Interface mutations in a nanobody designed against RuvC

The target was the crossover junction endodeoxyribonuclease RuvC, a bacterial enzyme that resolves Holliday junctions during DNA recombination. The site was a largely helical surface, rich in arginine, that also presented a tryptophan and an aspartate.

Target sequence: MRILGIDPGLARVGYGLIDTGPPQSLVDCGMIQTAAGQPEGDRLVEIARDLRWIVRRWRPQLASVEKFFFYRSSTTISVVQARGVVMMTLARLRVPVVEFPPMQIKLALTGSGHADKQEVLEAVMRELALELPPRPDDAADALAVALTGWFQR

Starting nanobody (VHH) sequence: QVQLQESGGGLVQPGGSLRLSCAASGSVSSIVFTGWYRQDPGKGRELVALISSGGKTAYAGSVKGRFTISRDNAKNTVYLEMSSLKPEDTAVYYCNAETDIIVVLFEEFWGQGTQVTVSS

Modelled complex:
Amino acid sequence: MRILGIDPGLARVGYGLIDTGPPQSLVDCGMIQTAAGQPEGDRLVEIARDLRWIVRRWRPQLASVEKFFFYRSSTTISVVQARGVVMMTLARLRVPVVEFPPMQIKLALTGSGHADKQEVLEAVMRELALELPPRPDDAADALAVALTGWFQR
Amino acid sequence: QVQLQESGGGLVQPGGSLRLSCAASGSVSSIVFTGWYRQDPGKGRELVALISSGGKTAYAGSVKGRFTISRDNAKNTVYLEMSSLKPEDTAVYYCNAETDIIVVLFEEFWGQGTQVTVSS
């Protein structure tokens, strides 16, 4: 089974694709990047289009998406907007979605709901037998979300 | 509205070559993805190759290195160059196009299909 993990954001949407195991393996990972100088609507359209390409290319059977947690920051609205576009695009593509809060992702990967970023990254590398860390960091986060979808099935 | 017309299918011996064509008409400037899919009887359609309006390409693992997808923008035509054909490549091949309409809508359009048969 192929799982697509997504870490939503307006400027950067992390994505990670795995084939389930055992052993689970890396298929692809990366990020969708939009420029801050573009109108916000155009950035959202770009996210939708790039996500469609990823889904059409790799044909995942499941999407695992980080569940929104309220942020006390100026970027909260833009993250919610980007997440809405991601969720709508996956629904239009008929990809089933599961969601996990950040603490559950950390717990599934490391055994601790309070793990730091480095601990999560090391767990991702171990679970996928990677010699080099995935780049960019958003891709590693998205792979953690994808692995959680596999482990919490 | 987009209409797709496929051509180039046929019977070929193993190791042979074919070129499939997918000519698009109608609202062709709205096309963002064009792809080739294939289908065995009683099974779902499988992606073979995909090309974006910006020129990105992707291939199924089973055809990588043997098939090439390309576009002629002047003719609004997408090609699938198939080489080193194998009996397992026998299928009906379909052209698919996706358009951007508005933020909430994108549409798919399919051709009628063209049969490719690889047998000795």

None of these binders was made or assayed, and all structures and binding effects are predictions. Residues are numbered sequentially along each chain, not by an antibody scheme. In the starting model, CDR2 of the binder lay against target W53 and R57, while CDR3 reached target R49, R52, R56 and R92. Each round introduced mutations into the current lead, initially the starting design, and was compared with it.

Round 1 assessed F33->L in CDR1, where the phenylalanine rested against target R49, R52 and W53. The variant was predicted to perform like the current lead, which was retained. L33 kept the contact with target W53 and met target R56 in place of R49 and R52. A hydrophobic side chain without a ring therefore seemed adequate here.

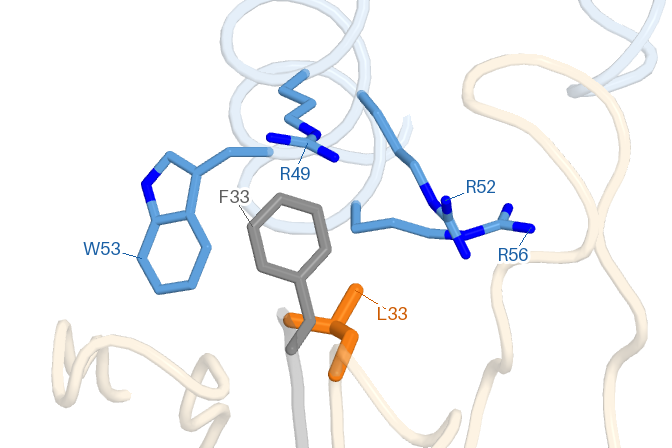
Close-up of F33->L with target R49, R52, W53 and R56, showing the old side chain in gray, the new one in orange and target residues in blue. Dashes in these pictures mark polar contacts in a single prediction; some don't hold up in repeat predictions, and the text doesn't count them.

Round 2 examined T57->E/F106->W. Binder T57 in CDR2 only grazed target W53, whereas F106 in CDR3 lay against target R52, R92 and L93 and made a backbone hydrogen bond to R92. Predicted binding was stronger than that of the current lead, and both mutations were carried forward. E57 remained at the margin of target W53, and W106 reproduced the phenylalanine's contacts, so the local contacts offered no explanation. Added negative charge may have suited the arginine-rich surface, but neither mutation was tested alone in this round.

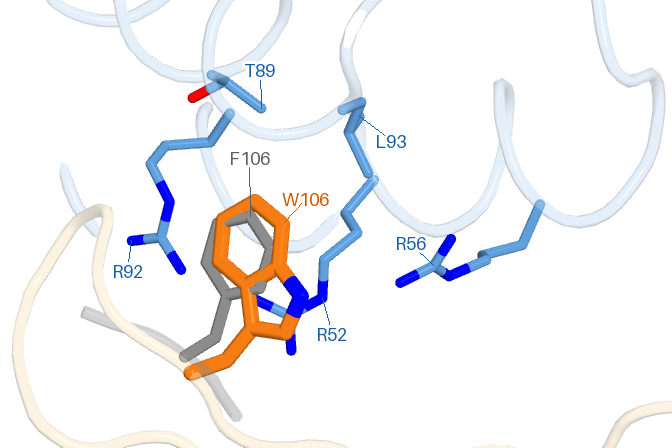
Close-up of F106->W with target R52, R56, T89, R92 and L93.

Round 3 introduced I51->L/D100->N. Binder I51 made marginal contact with target W53, and D100 formed salt bridges with target R49 and R52. With these mutations, affinity was expected to fall, and they were discarded. L51 stayed peripheral, N100 offered only a hydrogen bond to target R52, and binder V32 lost contact with target R49. Replacing a carboxylate with a neutral amide between arginines was a plausible cause, although a contribution from L51 could not be excluded.

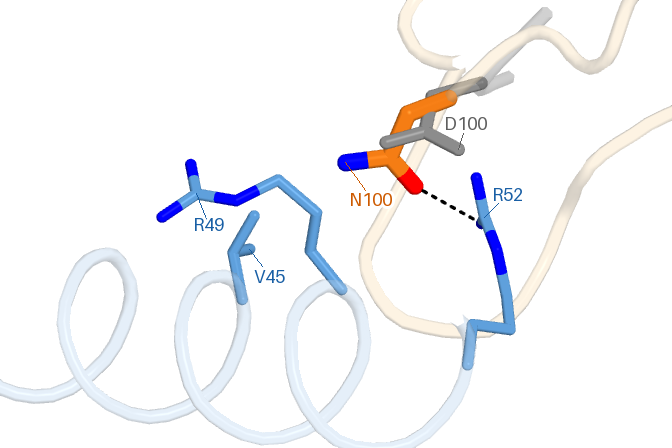
Close-up of D100->N with target V45, R49 and R52.

Round 4 combined K56->R/E98->D. In the current lead, binder K56 lay on target W53 and formed a salt bridge with target D50, while binder E98 paired with target R52 and R56. The modelled effect on binding was favorable, and this variant became the current lead. Both new residues preserved those interactions. Elsewhere, binder F33 gained contact with target R56, and framework Y37 packed against and hydrogen-bonded to target R59, while binder V32, F33 and D100 lost their contacts with target R49. A flat guanidinium group may suit the tryptophan, and the shorter acid may have let the binder settle differently, but the gain could not be apportioned between them.

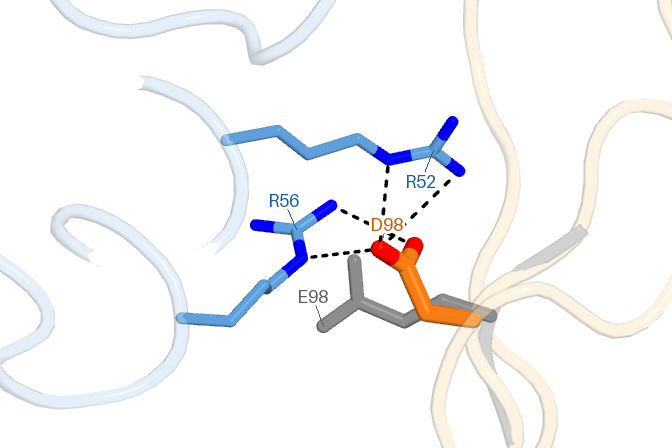
Close-up of E98->D with target R52 and R56, the old binder superposed on the new pose.

Round 5 made the mutation R56->L in the binder, replacing the arginine that contacted target D50 and W53. On this prediction, binding would be much weaker, and the lead was unchanged. L56 still lay on target W53 but could not pair with D50. Binder D100 regained its salt bridge with target R49, but binder T99, V103 and L105 lost contacts with target R52, R92 and R94, respectively. Hydrophobic contact alone appeared to be a poor substitute for the charge pair.

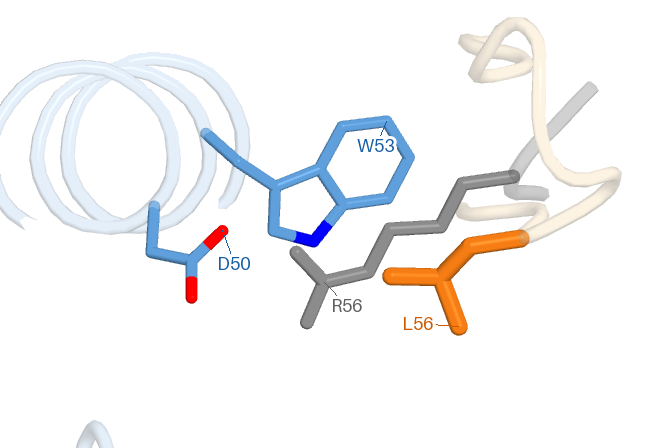
Close-up of binder R56->L with target D50 and W53.

Round 6 assessed T99->A in CDR3, where the threonine made a backbone hydrogen bond to target R52. The variant was predicted to underperform the current lead and was not kept. A99 had no persistent contact with the target. Binder D98 no longer packed on target R56, and binder V103 and L105 lost contacts with target R92, although the D100 bridge to target R49 returned. Because alanine has the same backbone groups, the effect was probably indirect, with the branched threonine side chain helping to shape the loop.

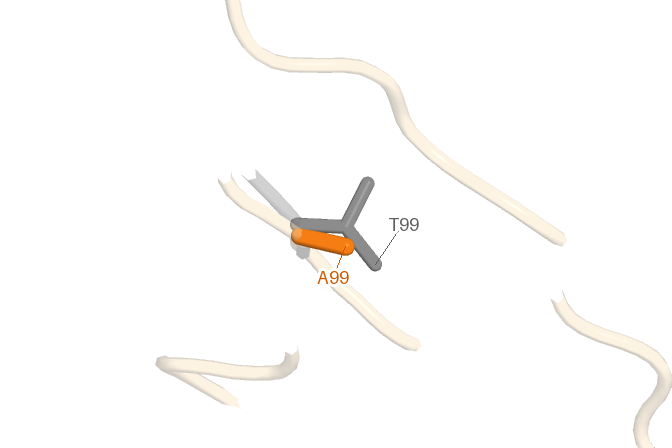
Close-up of T99->A, the old binder superposed on the new pose, with no target residue near enough to be shown.

Round 7 examined R56->V at the binder position that spanned target D50 and W53. Computed binding was far weaker than that of the current lead, and arginine was retained. V56 touched target W53 without a salt bridge to D50. Binder F33 and D100 returned to target R49, while F33 and D98 stopped packing on target R56 and V103 lost its hydrogen bond to target R92. As with leucine, the missing positive charge was the likely cause.

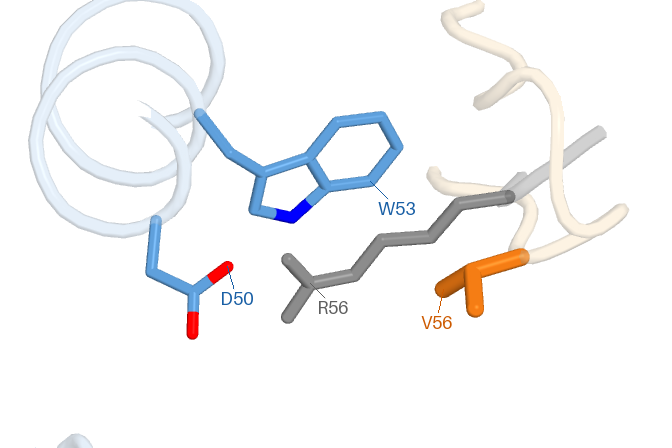
Close-up of binder R56->V with target D50 and W53.

Round 8 introduced L105->E in CDR3, where the leucine lay against target R92 and R94. Affinity was expected to drop, so the mutation was set aside. E105 only brushed target R92 and formed no salt bridge, and binder V103 and W106 both lost backbone hydrogen bonds to that residue. New contacts of binder D100 with target R49 and binder V104 with target M88 did not compensate. An arginine has a long nonpolar stem as well as a charged tip, and this position seemed better served by packing than by an opposite charge.

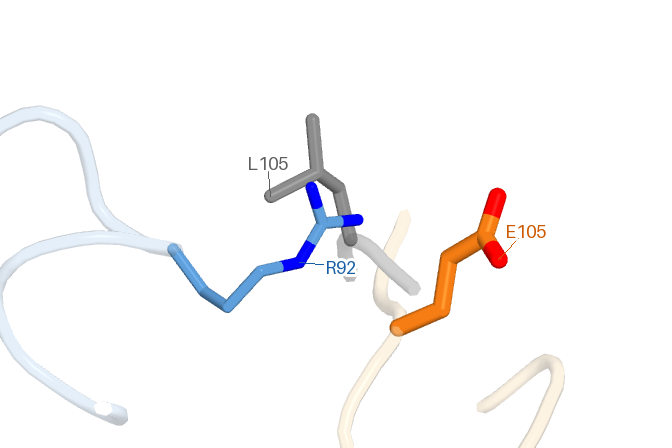
Close-up of L105->E with target R92, the old binder superposed on the new pose.

Round 9 applied R56->G to the binder, removing the side chain that engaged target D50 and W53. The predicted effect was strongly detrimental, and the lead stood. G56 had no salt bridge and hardly reached target W53, with no notable changes elsewhere. This suggested that losing the local interactions was enough to account for the penalty, though glycine may also have loosened CDR2.

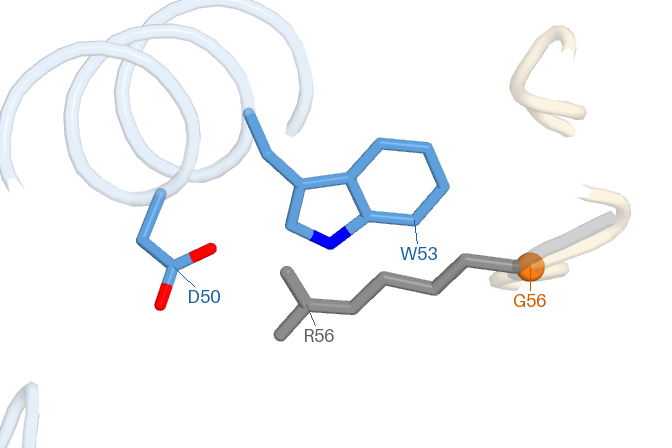
Close-up of binder R56->G with target D50 and W53.

Round 10 placed R56->I in the binder, again in place of the arginine on target D50 and W53. On this prediction, binding would weaken greatly, and the variant was dropped. I56 kept only the contact with target W53. Binder V32, F33 and D100 re-engaged target R49, while F33 left target R56 and Y37 left target R59. All four uncharged replacements had fared poorly whatever their size, pointing to the salt bridge with target D50 as the important feature.

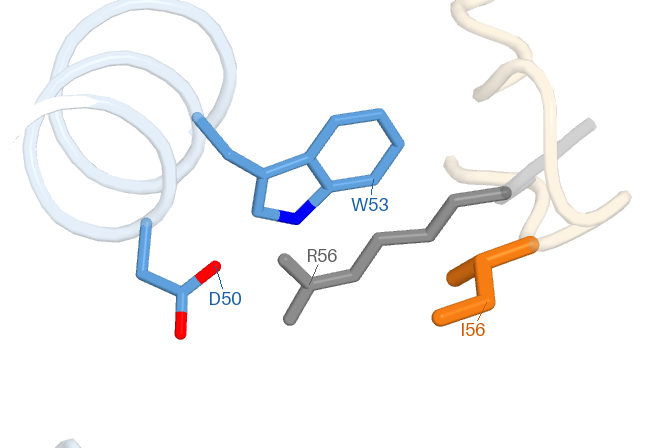
Close-up of binder R56->I with target D50 and W53.

Round 11 assessed S52->T in CDR2, where the serine sat against target W53. The variant was predicted to fall far short of the current lead and was rejected. T52 still contacted target W53, but backbone hydrogen bonds from binder Y59 to target R57 and from binder V103 to target R92 disappeared. The extra methyl group may have crowded a close fit against the tryptophan and displaced the binder slightly.

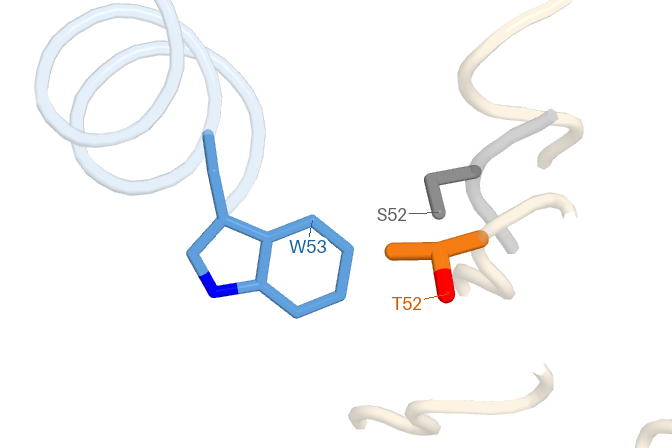
Close-up of S52->T with target W53.

Round 12 examined Y59->R/D100->S. Binder Y59 made a backbone hydrogen bond to target R57, and D100 formed a salt bridge with target R52. Modelled binding was weaker than that of the current lead, and neither mutation was kept. Binder R59 preserved the backbone bond, but S100 scarcely contacted target R52. Binder V103 and L105 lost their contacts around target R92 and R94, while V104 gained one with target M88. Both mutations made the binder more positive opposite a basic surface, so either or both could have been responsible.

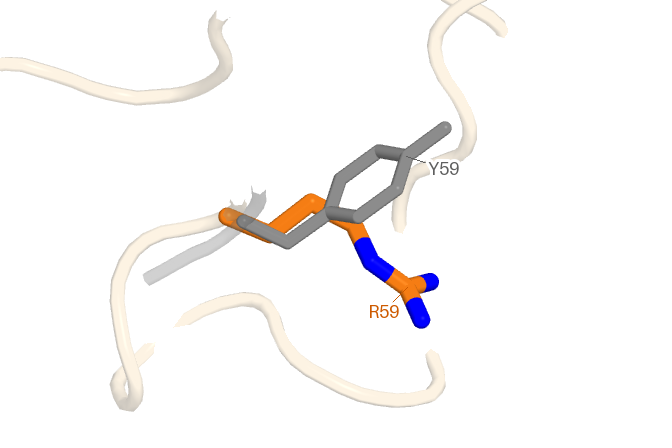
Close-up of Y59->R, with no target residue near enough to be shown.

Round 13 introduced E57->T/E107->Q. Binder E57 and E107 made only glancing contacts, with target W53 and R94, respectively. Affinity was expected to decline, and both glutamates were retained. T57 remained marginal and Q107 had no lasting contact. The binder gained contacts with target R49 and M88 but lost some with target R56, R59 and R92. The result was consistent with peripheral acids attracting the target at longer range, although it did not separate the two positions.

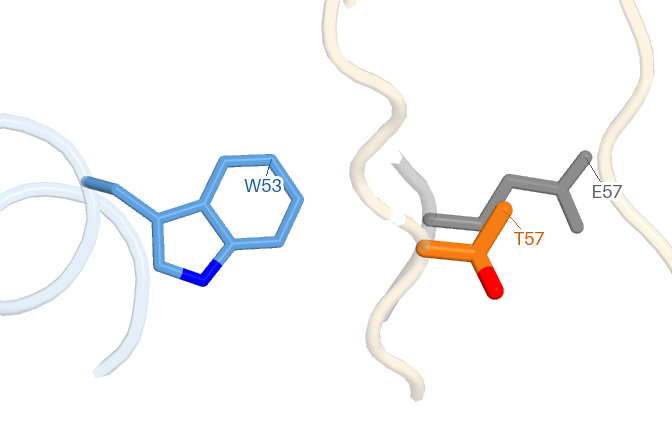
Close-up of E57->T with target W53.

Round 14 made the reversion W106->F. The tryptophan lay against target R52, T89, R92 and L93 and shared a backbone-to-backbone hydrogen bond with R92. The predicted effect on binding was favorable, and the variant became the current lead. F106 gave up target T89, kept the other contacts and added a backbone hydrogen bond to target R94. The smaller ring may have allowed the loop to sit closer. In hindsight, T57->E was the likelier source of the gain in round 2, although the surrounding sequence had since changed.

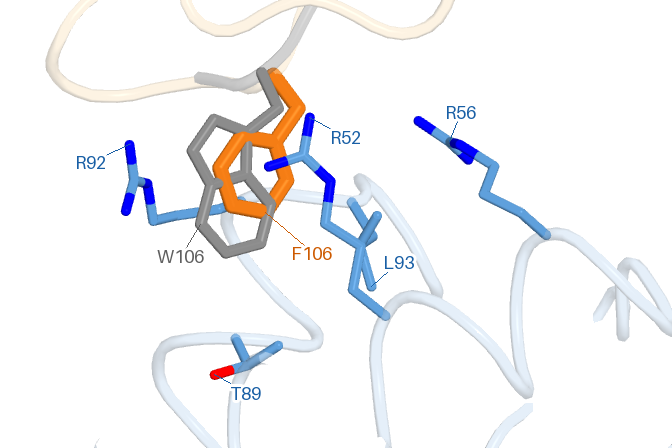
Close-up of W106->F with target R52, R56, T89, R92 and L93.

Round 15 combined D100->P/F106->Y. Binder D100 paired with target R52, and F106 lay against target R52, R92 and L93 with backbone hydrogen bonds to R92 and R94. On this prediction, binding would be far weaker, and the mutations were discarded. The pose shifted, leaving P100 without a stable contact and Y106 touching only target R52. Binder V32, F33 and Y37 also lost interactions with target R52, R56 and R59, respectively. Proline removed a charge and constrained the backbone, while tyrosine added a hydroxyl at a partly nonpolar site, and their effects could not be separated.

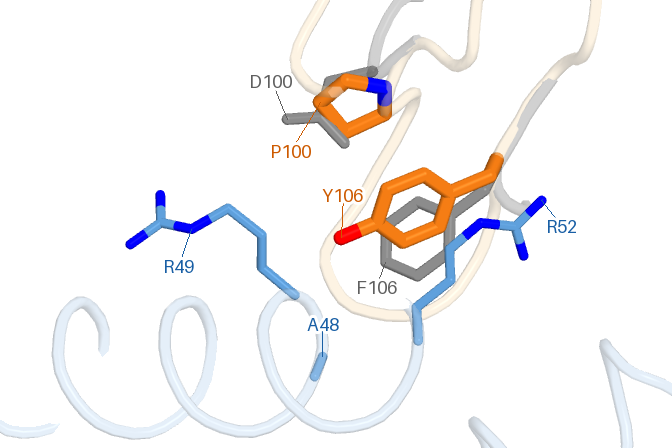
Close-up of D100->P/F106->Y with target A48, R49 and R52, the old binder superposed on the new pose.

The best design overall was that of round 14, which differed from the start by K56->R/T57->E/E98->D. It was predicted to bind far better than the starting design, and its interface was modelled with confidence.

Final nanobody sequence: QVQLQESGGGLVQPGGSLRLSCAASGSVSSIVFTGWYRQDPGKGRELVALISSGGREAYAGSVKGRFTISRDNAKNTVYLEMSSLKPEDTAVYYCNADTDIIVVLFEEFWGQGTQVTVSS

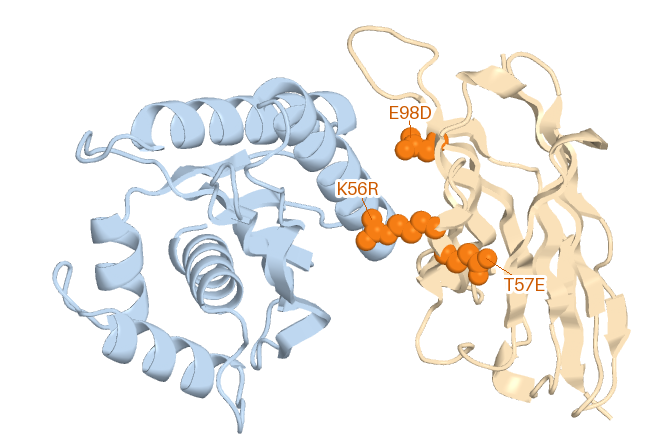
The whole final complex, with the target in pale blue, the binder in pale orange and the side chains that differ from the start as orange spheres.

Taken together, the predictions favored a binder that covered target W53 and met the surrounding arginines with acids, nonpolar packing and backbone hydrogen bonds. Target W53 was enclosed by binder F33, L50, S52, R56 and A58. Leucine was tolerated at binder position 33, but position 52 favored serine over the bulkier threonine, and position 56 needed a long, positively charged side chain able to reach target D50. Binder D98, D100 and E108 paired with target R52, R56 and R59, and E107 paired with target R94, while framework Y37 and L47 supported the edge at target R59 and R57. Acids were also favored at binder positions 57 and 100, although that evidence came from paired mutations. In CDR3, the predictions preferred threonine at 99, leucine over glutamate at 105 and phenylalanine over tryptophan at 106, with backbone bonds to target R92 and R94. They argued against an uncharged residue at binder position 56, added bulk at 52, removal of the binder's acids, and trading nonpolar packing for a charge merely because an arginine lay nearby.